# A nanobody against succinylglutamate desuccinylase, mutation by mutation

Our target was succinylglutamate desuccinylase from Vibrio, or possibly just one domain of that enzyme. The site was a patch of loops and short strands, and the binder was a 124-residue nanobody.

Target sequence: MARLGENLLDRLLAFDLAMRDLISRHKPEHLPRKSVMYRVSRTIVRLHDDFDFRFSDDVENFTAFMHGEVFGHDGDKPLMAKNEGEAIVFPNRKVAIGQRAALMVCKVNTRYEDDQLVYD

Starting nanobody: QVQLVESGGGLVQAGDSLTLSCAASGRTSGITWNGWFRQHPGKEREFVASIDLYRGGPYYADSVKGRFTISRDDVKNMVYLQMNSLKPEDTAVYYCAALYISPGSSGGGRKYYWGQGTQVTVSS

Predicted structure:
């Protein structure tokens, strides 16, 4: 397993703040040395009573899907991965209507140029 | 174990039609999703079309909507890609993909299977 630790939402938020910090030329002290970095691509908000994911409750965070793969439904609407390797984070099929049921994320490529973190 | 074999590729002229086939063998009863992908020379593989056993579809990349049709024959374990109005930019190696989900889900996982690809070349 190459995923981040247990508190993944906090780590995603920390990565977002770290990216902003590096743009402003600050280096966050908590950035993991070997972490794979992700960008939030979108949120899944539950809109209907007929809502579910196709994977079990023990699915690992950052489980990736194929572009065009259906991984759930919300009423008549399929929940479908829109990019190759789009991954799900913090899925919760039991949220109330109107609440966020998951985050979708994509990997970002990172490198250092002139002591600054750069990513695509 | 599941095996996928594509067929039906070849050289055609712009405007022609071609049907690709994907034959699945082995433990096929767990296949819940099928996709077609293509890889242009020197580029990353890209999505073309998909079809889902339970929640509809088919779904298409914008570049092929209205020209390509994906279909599935569950009795024959076949997936097809009908390609109409072919253009030179459709030239690529086409790959069939399947998502297998183990019965019972308690010990099983999701597993992807891929064919080895079939070449489609569209001359101008």
């Amino acid at each position: 397993m190459a995923r981040l630790g247990e508190n993944l939402l906090d780590r995603l938020l920390a990565f977002d703040l770290a990216m902003r910090d590096l743009i402003s030329r600050h280096k966050p002290e908590h950035l993991p040395r070997k972490s794979v970095m992700y960008r939030v691509s979108r949120t899944i908000v539950r809109l209907h009573d007929d809502f579910d994911f196709r994977f079990s409750d023990d699915v690992e965070n950052f489980t990736a899907f194929m572009h065009g793969e259906v991984f759930g439904h919300d009423g008549d609407k399929p929940l479908m991965a829109k990019n190759e390797g789009e991954a799900i984070v913090f899925p919760n099929r039991k949220v109330a209507i109107g609440q966020r049921a998951a985050l979708m994320v994509c990997k970002v490529n990172t490198r250092y140029e002139d002591d600054q973190l750069v990513y695509d | 174990q599941v095996q996928l074999v594509e067929s039906g590729g070849g050289l055609v002229q712009a405007g022609d039609s071609l049907t690709l086939s994907c034959a699945a063998s082995g433990r096929t009863s767990g296949i819940t999703w099928n996709g077609w992908f293509r890889q242009h020379p020197g580029k990353e593989r890209e999505f073309v079309a998909s079809i889902d056993l339970y929640r509809g579809g088919p779904y298409y990349a914008d570049s092929v909507k209205g020209r390509f049709t994906i279909s599935r024959d569950d009795v024959k374990n076949m997936v097809y890609l009908q390609m109409n109005s072919l253009k030179p930019e459709d030239t690529a190696v086409y790959y069939c993909a399947a998502l297998y989900i183990s019965p019972g889900s308690s010990g099983g996982g999701r597993k992807y299977y891929w064919g080895q690809g079939t070449q489609v070349t569209v001359s101008s």

Numbering runs sequentially along each chain, not by an antibody scheme. At the outset, the nanobody's CDRs and part of its framework lay against the target's F65 to V70 stretch, while CDR2 also reached the target's D50, R54, H73, P78 and M80.

Every structure and binding outcome here was predicted by computer, and none was measured. A script chose the mutations, always in the nanobody, and each mutant was compared with the best design so far, the incumbent.

## D52Y

We begin in CDR2, where D52 formed a salt bridge with the target's R54 and rested against its V70. With D52Y, the prediction was that the binder may well bind far less avidly. The mutant found no reliable pose. Tyrosine removes the negative charge and adds a large ring, and either could have been responsible.

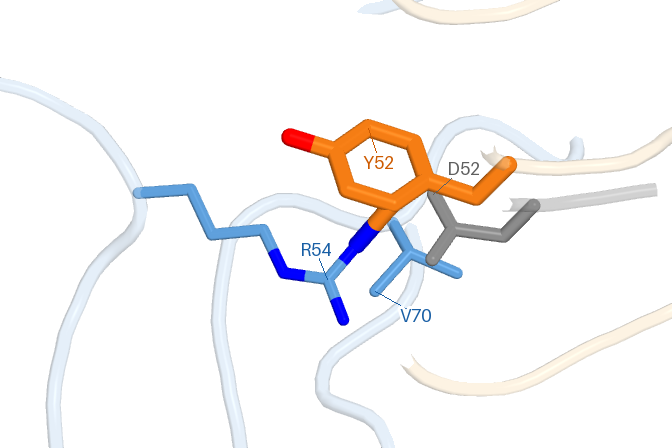
D52Y beside the target's R54 and V70, with the old side chain in gray, the new one in orange and target residues in blue. Here and below, any dashes link polar atoms that lie close in one sampled model; the text counts only contacts that most of the models share.

## D52W

Next, the same salt-bridging aspartate became tryptophan. When D52W was modeled, the complex was severely destabilized, again with no trustworthy pose. Both aromatics suggested that this position suits a small acid facing the target's arginine.

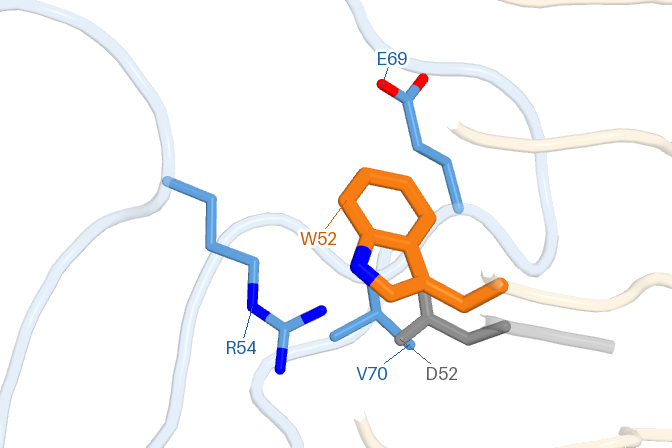
D52W with the target's R54, E69 and V70.

## W33K and L99Y

W33, in CDR1, lay across the target's M66, G68 and E69 and hydrogen-bonded to the G68 backbone. L99, in CDR3, touched the target's E69. With W33K and L99Y introduced together, the computed verdict was major impairment, and the binder could not be placed with confidence. Lysine might seem a natural partner for glutamate, but it lacks tryptophan's broad face. The tyrosine may also have crowded the site, so neither can be blamed alone.

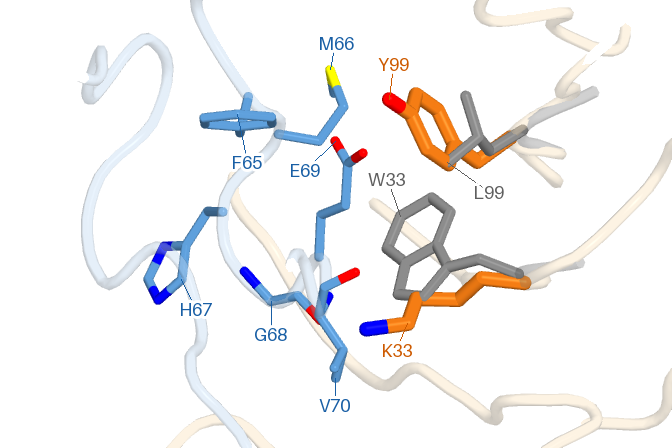
W33K and L99Y, laid onto the earlier design's pose, with the target's F65 through V70.

## T32V

One residue along in CDR1, T32 had no lasting contact with the target. In the T32V mutant, the predicted interaction was strengthened, and we had a new incumbent. V32 now leaned on the target's R54, as did the binder's I101, while the binder's R55 picked up the target's V70. Valine is threonine with a methyl in place of the hydroxyl, which plausibly suited the hydrocarbon stem of that arginine.

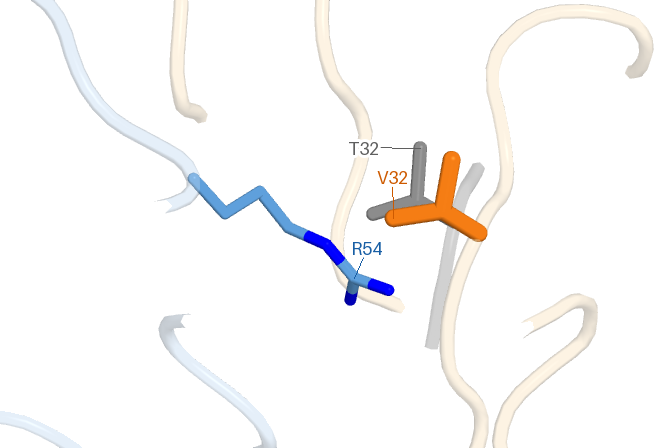
T32V next to the target's R54.

## S50K and I101L

S50, in CDR2, hydrogen-bonded to the target's G68 backbone, and I101, in CDR3, touched the target's R54. The complex bearing S50K and I101L was predicted to be much looser than the incumbent's, and no dependable pose emerged. I would suspect the long lysine, where a small serine had sat close to the target's main chain, but the leucine was never tested separately.

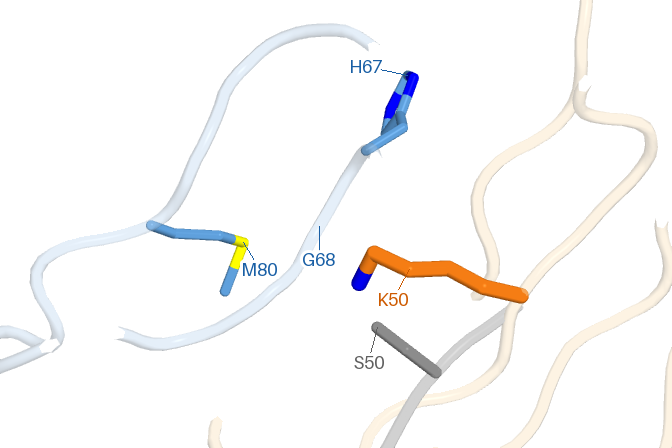
S50K with the target's H67, G68 and M80.

## D52W and Y112V

Here D52W, replacing the partner of the target's R54 and V70, was paired with Y112V in CDR3. Y112 had lain against the target's M66 and E69, hydrogen-bonding to the latter. With both, the model suggested far less avid binding and offered no convincing pose. D52W had already done this alone, so we learned little about the valine.

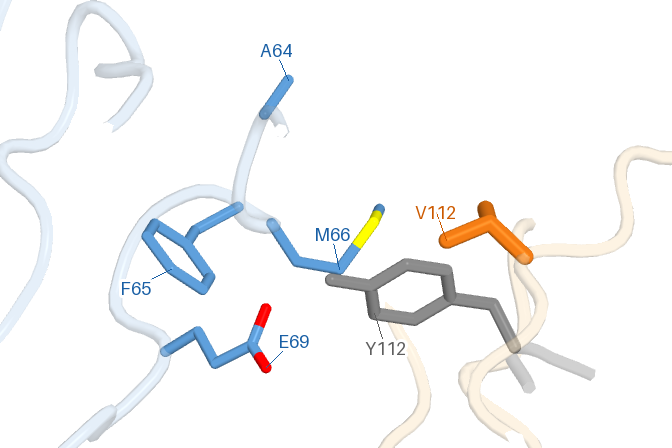
Y112V with the target's A64, F65, M66 and E69.

## S50H and R55H

Two CDR2 residues then became histidine: S50, bonded to the target's G68 backbone, and R55, which touched the target's V70 and H73 and hydrogen-bonded to H73. When this pair was modeled, the complex was greatly destabilized and its pose uncertain. Both mutants that enlarged position 50 had now fared badly, consistent with a tight space, although each carried a second mutation.

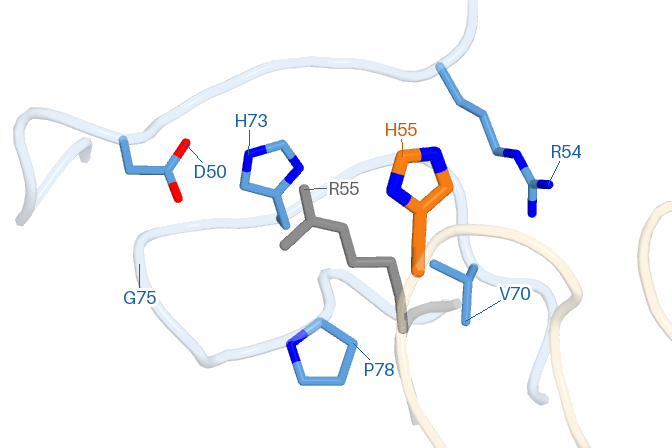
R55H with the target's D50, R54, V70, H73, G75 and P78.

## Y54I

The binder's Y54, in CDR2, had brushed the target's R54 at the start but held no stable contact in the incumbent. With Y54I introduced, the predicted verdict was essentially no change. Isoleucine only grazed the target's R54, so presumably little was lost or gained. The incumbent kept its tyrosine.

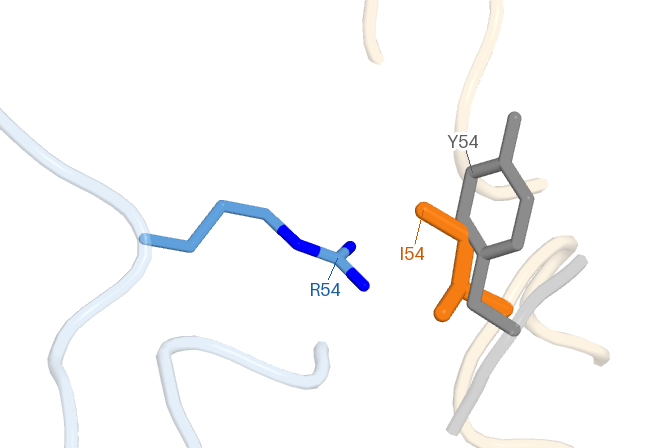
Y54I near the target's R54.

## S29G

S29, in CDR1, made no consistent contact with the target. In the S29G mutant, the modeled interaction was preserved. Glycine stayed clear of the target too, which probably explains the indifference, and it was not carried forward.

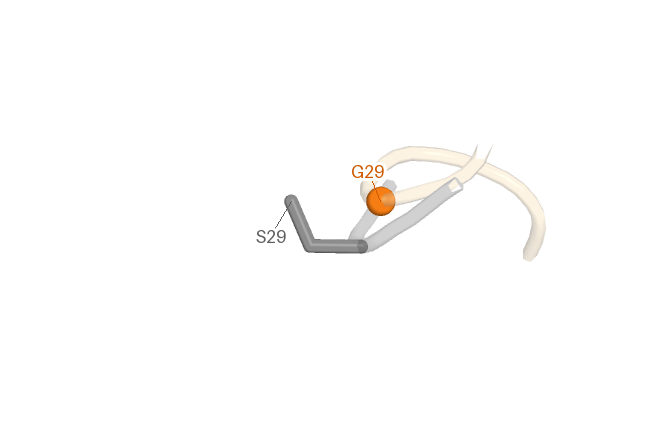
S29G, with no target residue close enough to draw.

## R55Y and Y59I

Back in CDR2, R55 met the target's V70 and H73, and Y59 rested on its M80. The complex bearing R55Y and Y59I was expected to be looser than the incumbent's. Yet Y55 kept the arginine's contacts, including the hydrogen bond to H73, and added the target's R54 and P78. I59 still reached M80, and the binder's R45 regained a salt bridge with the target's E84. The contacts did not explain this result: touching more residues was no guarantee of a better prediction.

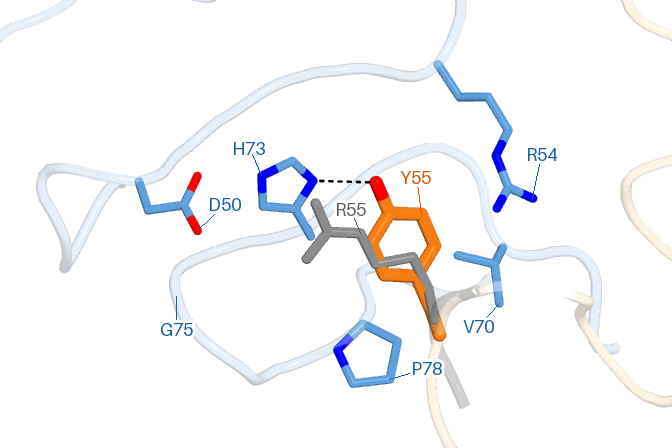
R55Y with the target's D50, R54, V70, H73, G75 and P78.

## S106F

S106, in CDR3, just skimmed the target's S56. With S106F, the prediction was that the binder may well bind much as before. The ring made only glancing contact with the target's F55 and S56, while the binder's Y59 gained the target's P78. Apparently this position was too peripheral for extra bulk to pay, and serine stayed.

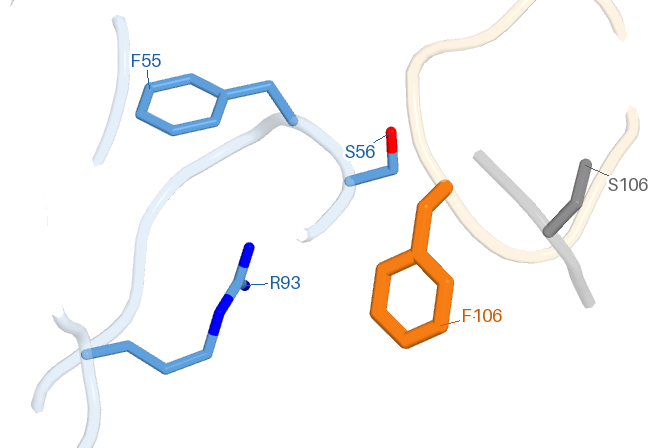
S106F with the target's F55, S56 and R93.

## W33H

Now W33 was changed alone, from its seat on the target's M66, G68 and E69. When W33H was modeled, the complex was strongly destabilized. Histidine kept the hydrogen bond to the G68 backbone and touched E69 and V70, but it no longer covered M66 and G68. So the hydrogen bond was not enough, and tryptophan's large surface probably mattered.

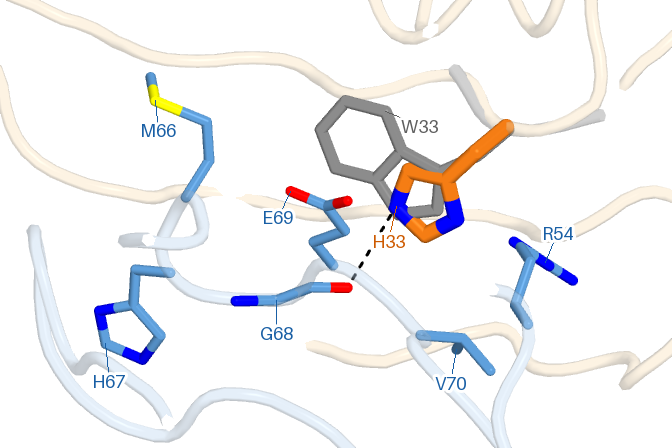
W33H with the target's R54 and M66 through V70.

## R55P

R55, the binder's link to the target's V70 and H73, next became proline. With R55P introduced, the computed verdict was impairment. Proline lost those contacts and only brushed the target's P78. It is short, cannot donate a hydrogen bond and constrains the loop. Since the histidine and tyrosine mutants also fell short, arginine's reach or charge may have been what counted.

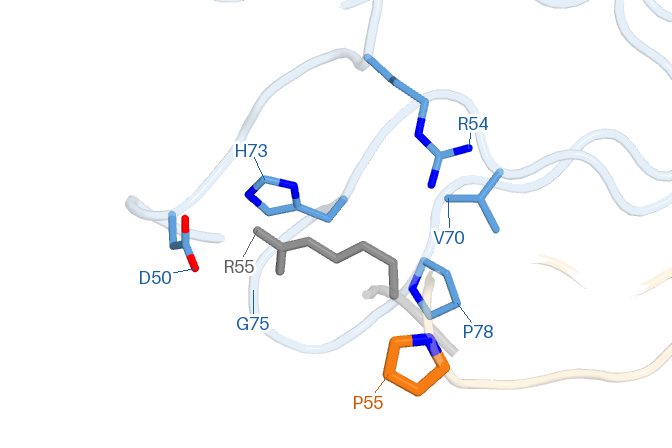
R55P with the target's D50, R54, V70, H73, G75 and P78.

## P58T and S105G

Neither P58 in CDR2 nor S105 in CDR3 was in regular contact with the target. In the P58T and S105G mutant, the predicted interaction was strengthened, and it became the incumbent.

The new residues made no steady contacts either, but others shifted. The binder's R55 formed a salt bridge with the target's D50, giving up V70 and its hydrogen bond to H73. The binder's Y59 gained the target's V70 and P78, and V32 let go of the target's R54. Removing a proline and adding a glycine can both free a backbone, so the loops may have settled differently. We cannot credit either mutation separately.

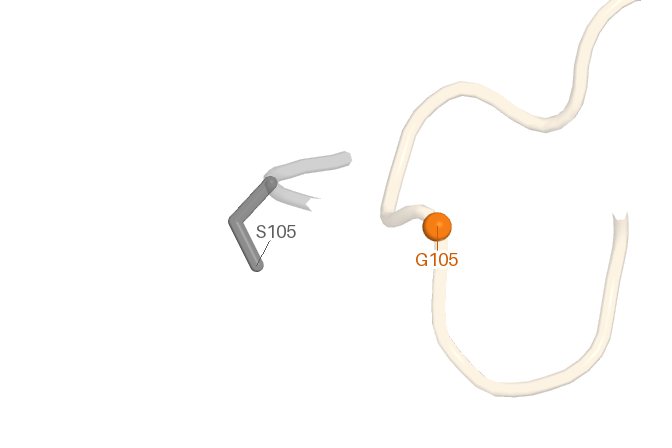
S105G, with the old binder laid onto the new pose and no target residue close enough to draw.

## Y54I on the P58T and S105G background

In this incumbent, the binder's Y54 lay against the target's R54. The complex bearing Y54I was predicted to be tighter than the incumbent's, and the mutation was kept. Isoleucine also sat against R54, so the contact partners alone did not explain the gain. Perhaps the rearranged loop let a compact, branched side chain fit where it had previously only grazed. Notice that the same mutation had been neutral on the earlier background.

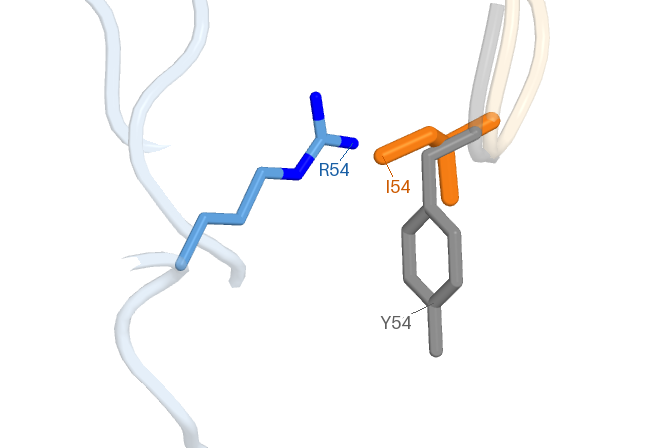
Y54I against the target's R54.

## What this target wants from a binder

The best design carried T32V, Y54I, P58T and S105G. Its modeled interface was confident, and its predicted binding was far better than at the start.

Final nanobody: QVQLVESGGGLVQAGDSLTLSCAASGRTSGIVWNGWFRQHPGKEREFVASIDLIRGGTYYADSVKGRFTISRDDVKNMVYLQMNSLKPEDTAVYYCAALYISPGGSGGGRKYYWGQGTQVTVSS

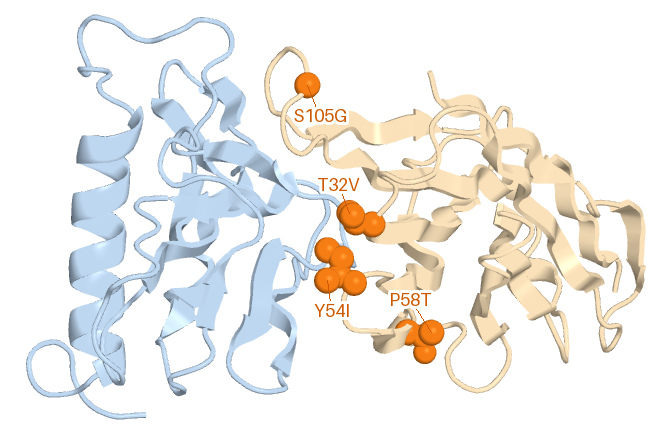
The final complex, with the target in pale blue, the binder in pale orange and side chains that differ from the start as orange spheres.

The predictions favored a binder that covered the target's M66 to E69 loop with aromatics and hydrogen-bonded to its G68 backbone. That meant tryptophan at binder position 33 and, less certainly, a small serine at 50. The binder's F37, Y112 and W114 surrounded M66, and F47 met H67 and G68, while L99, R110 and Y112 engaged E69. These residues persisted, though none was tested alone.

Around the target's R54, the predictions favored aspartate at binder position 52, with branched hydrophobic residues at 32 and, depending on the background, 54. Arginine was preferred at 55, where it finally touched the target's H73 and bonded to the G75 backbone, and the binder's Y59 spanned the target's V70, P78 and M80.

They argued against aromatics at 52, a smaller residue at 33, proline at 55 and probably bulk at 50. The predicted gains all came from modest changes around the edges, with the core left intact.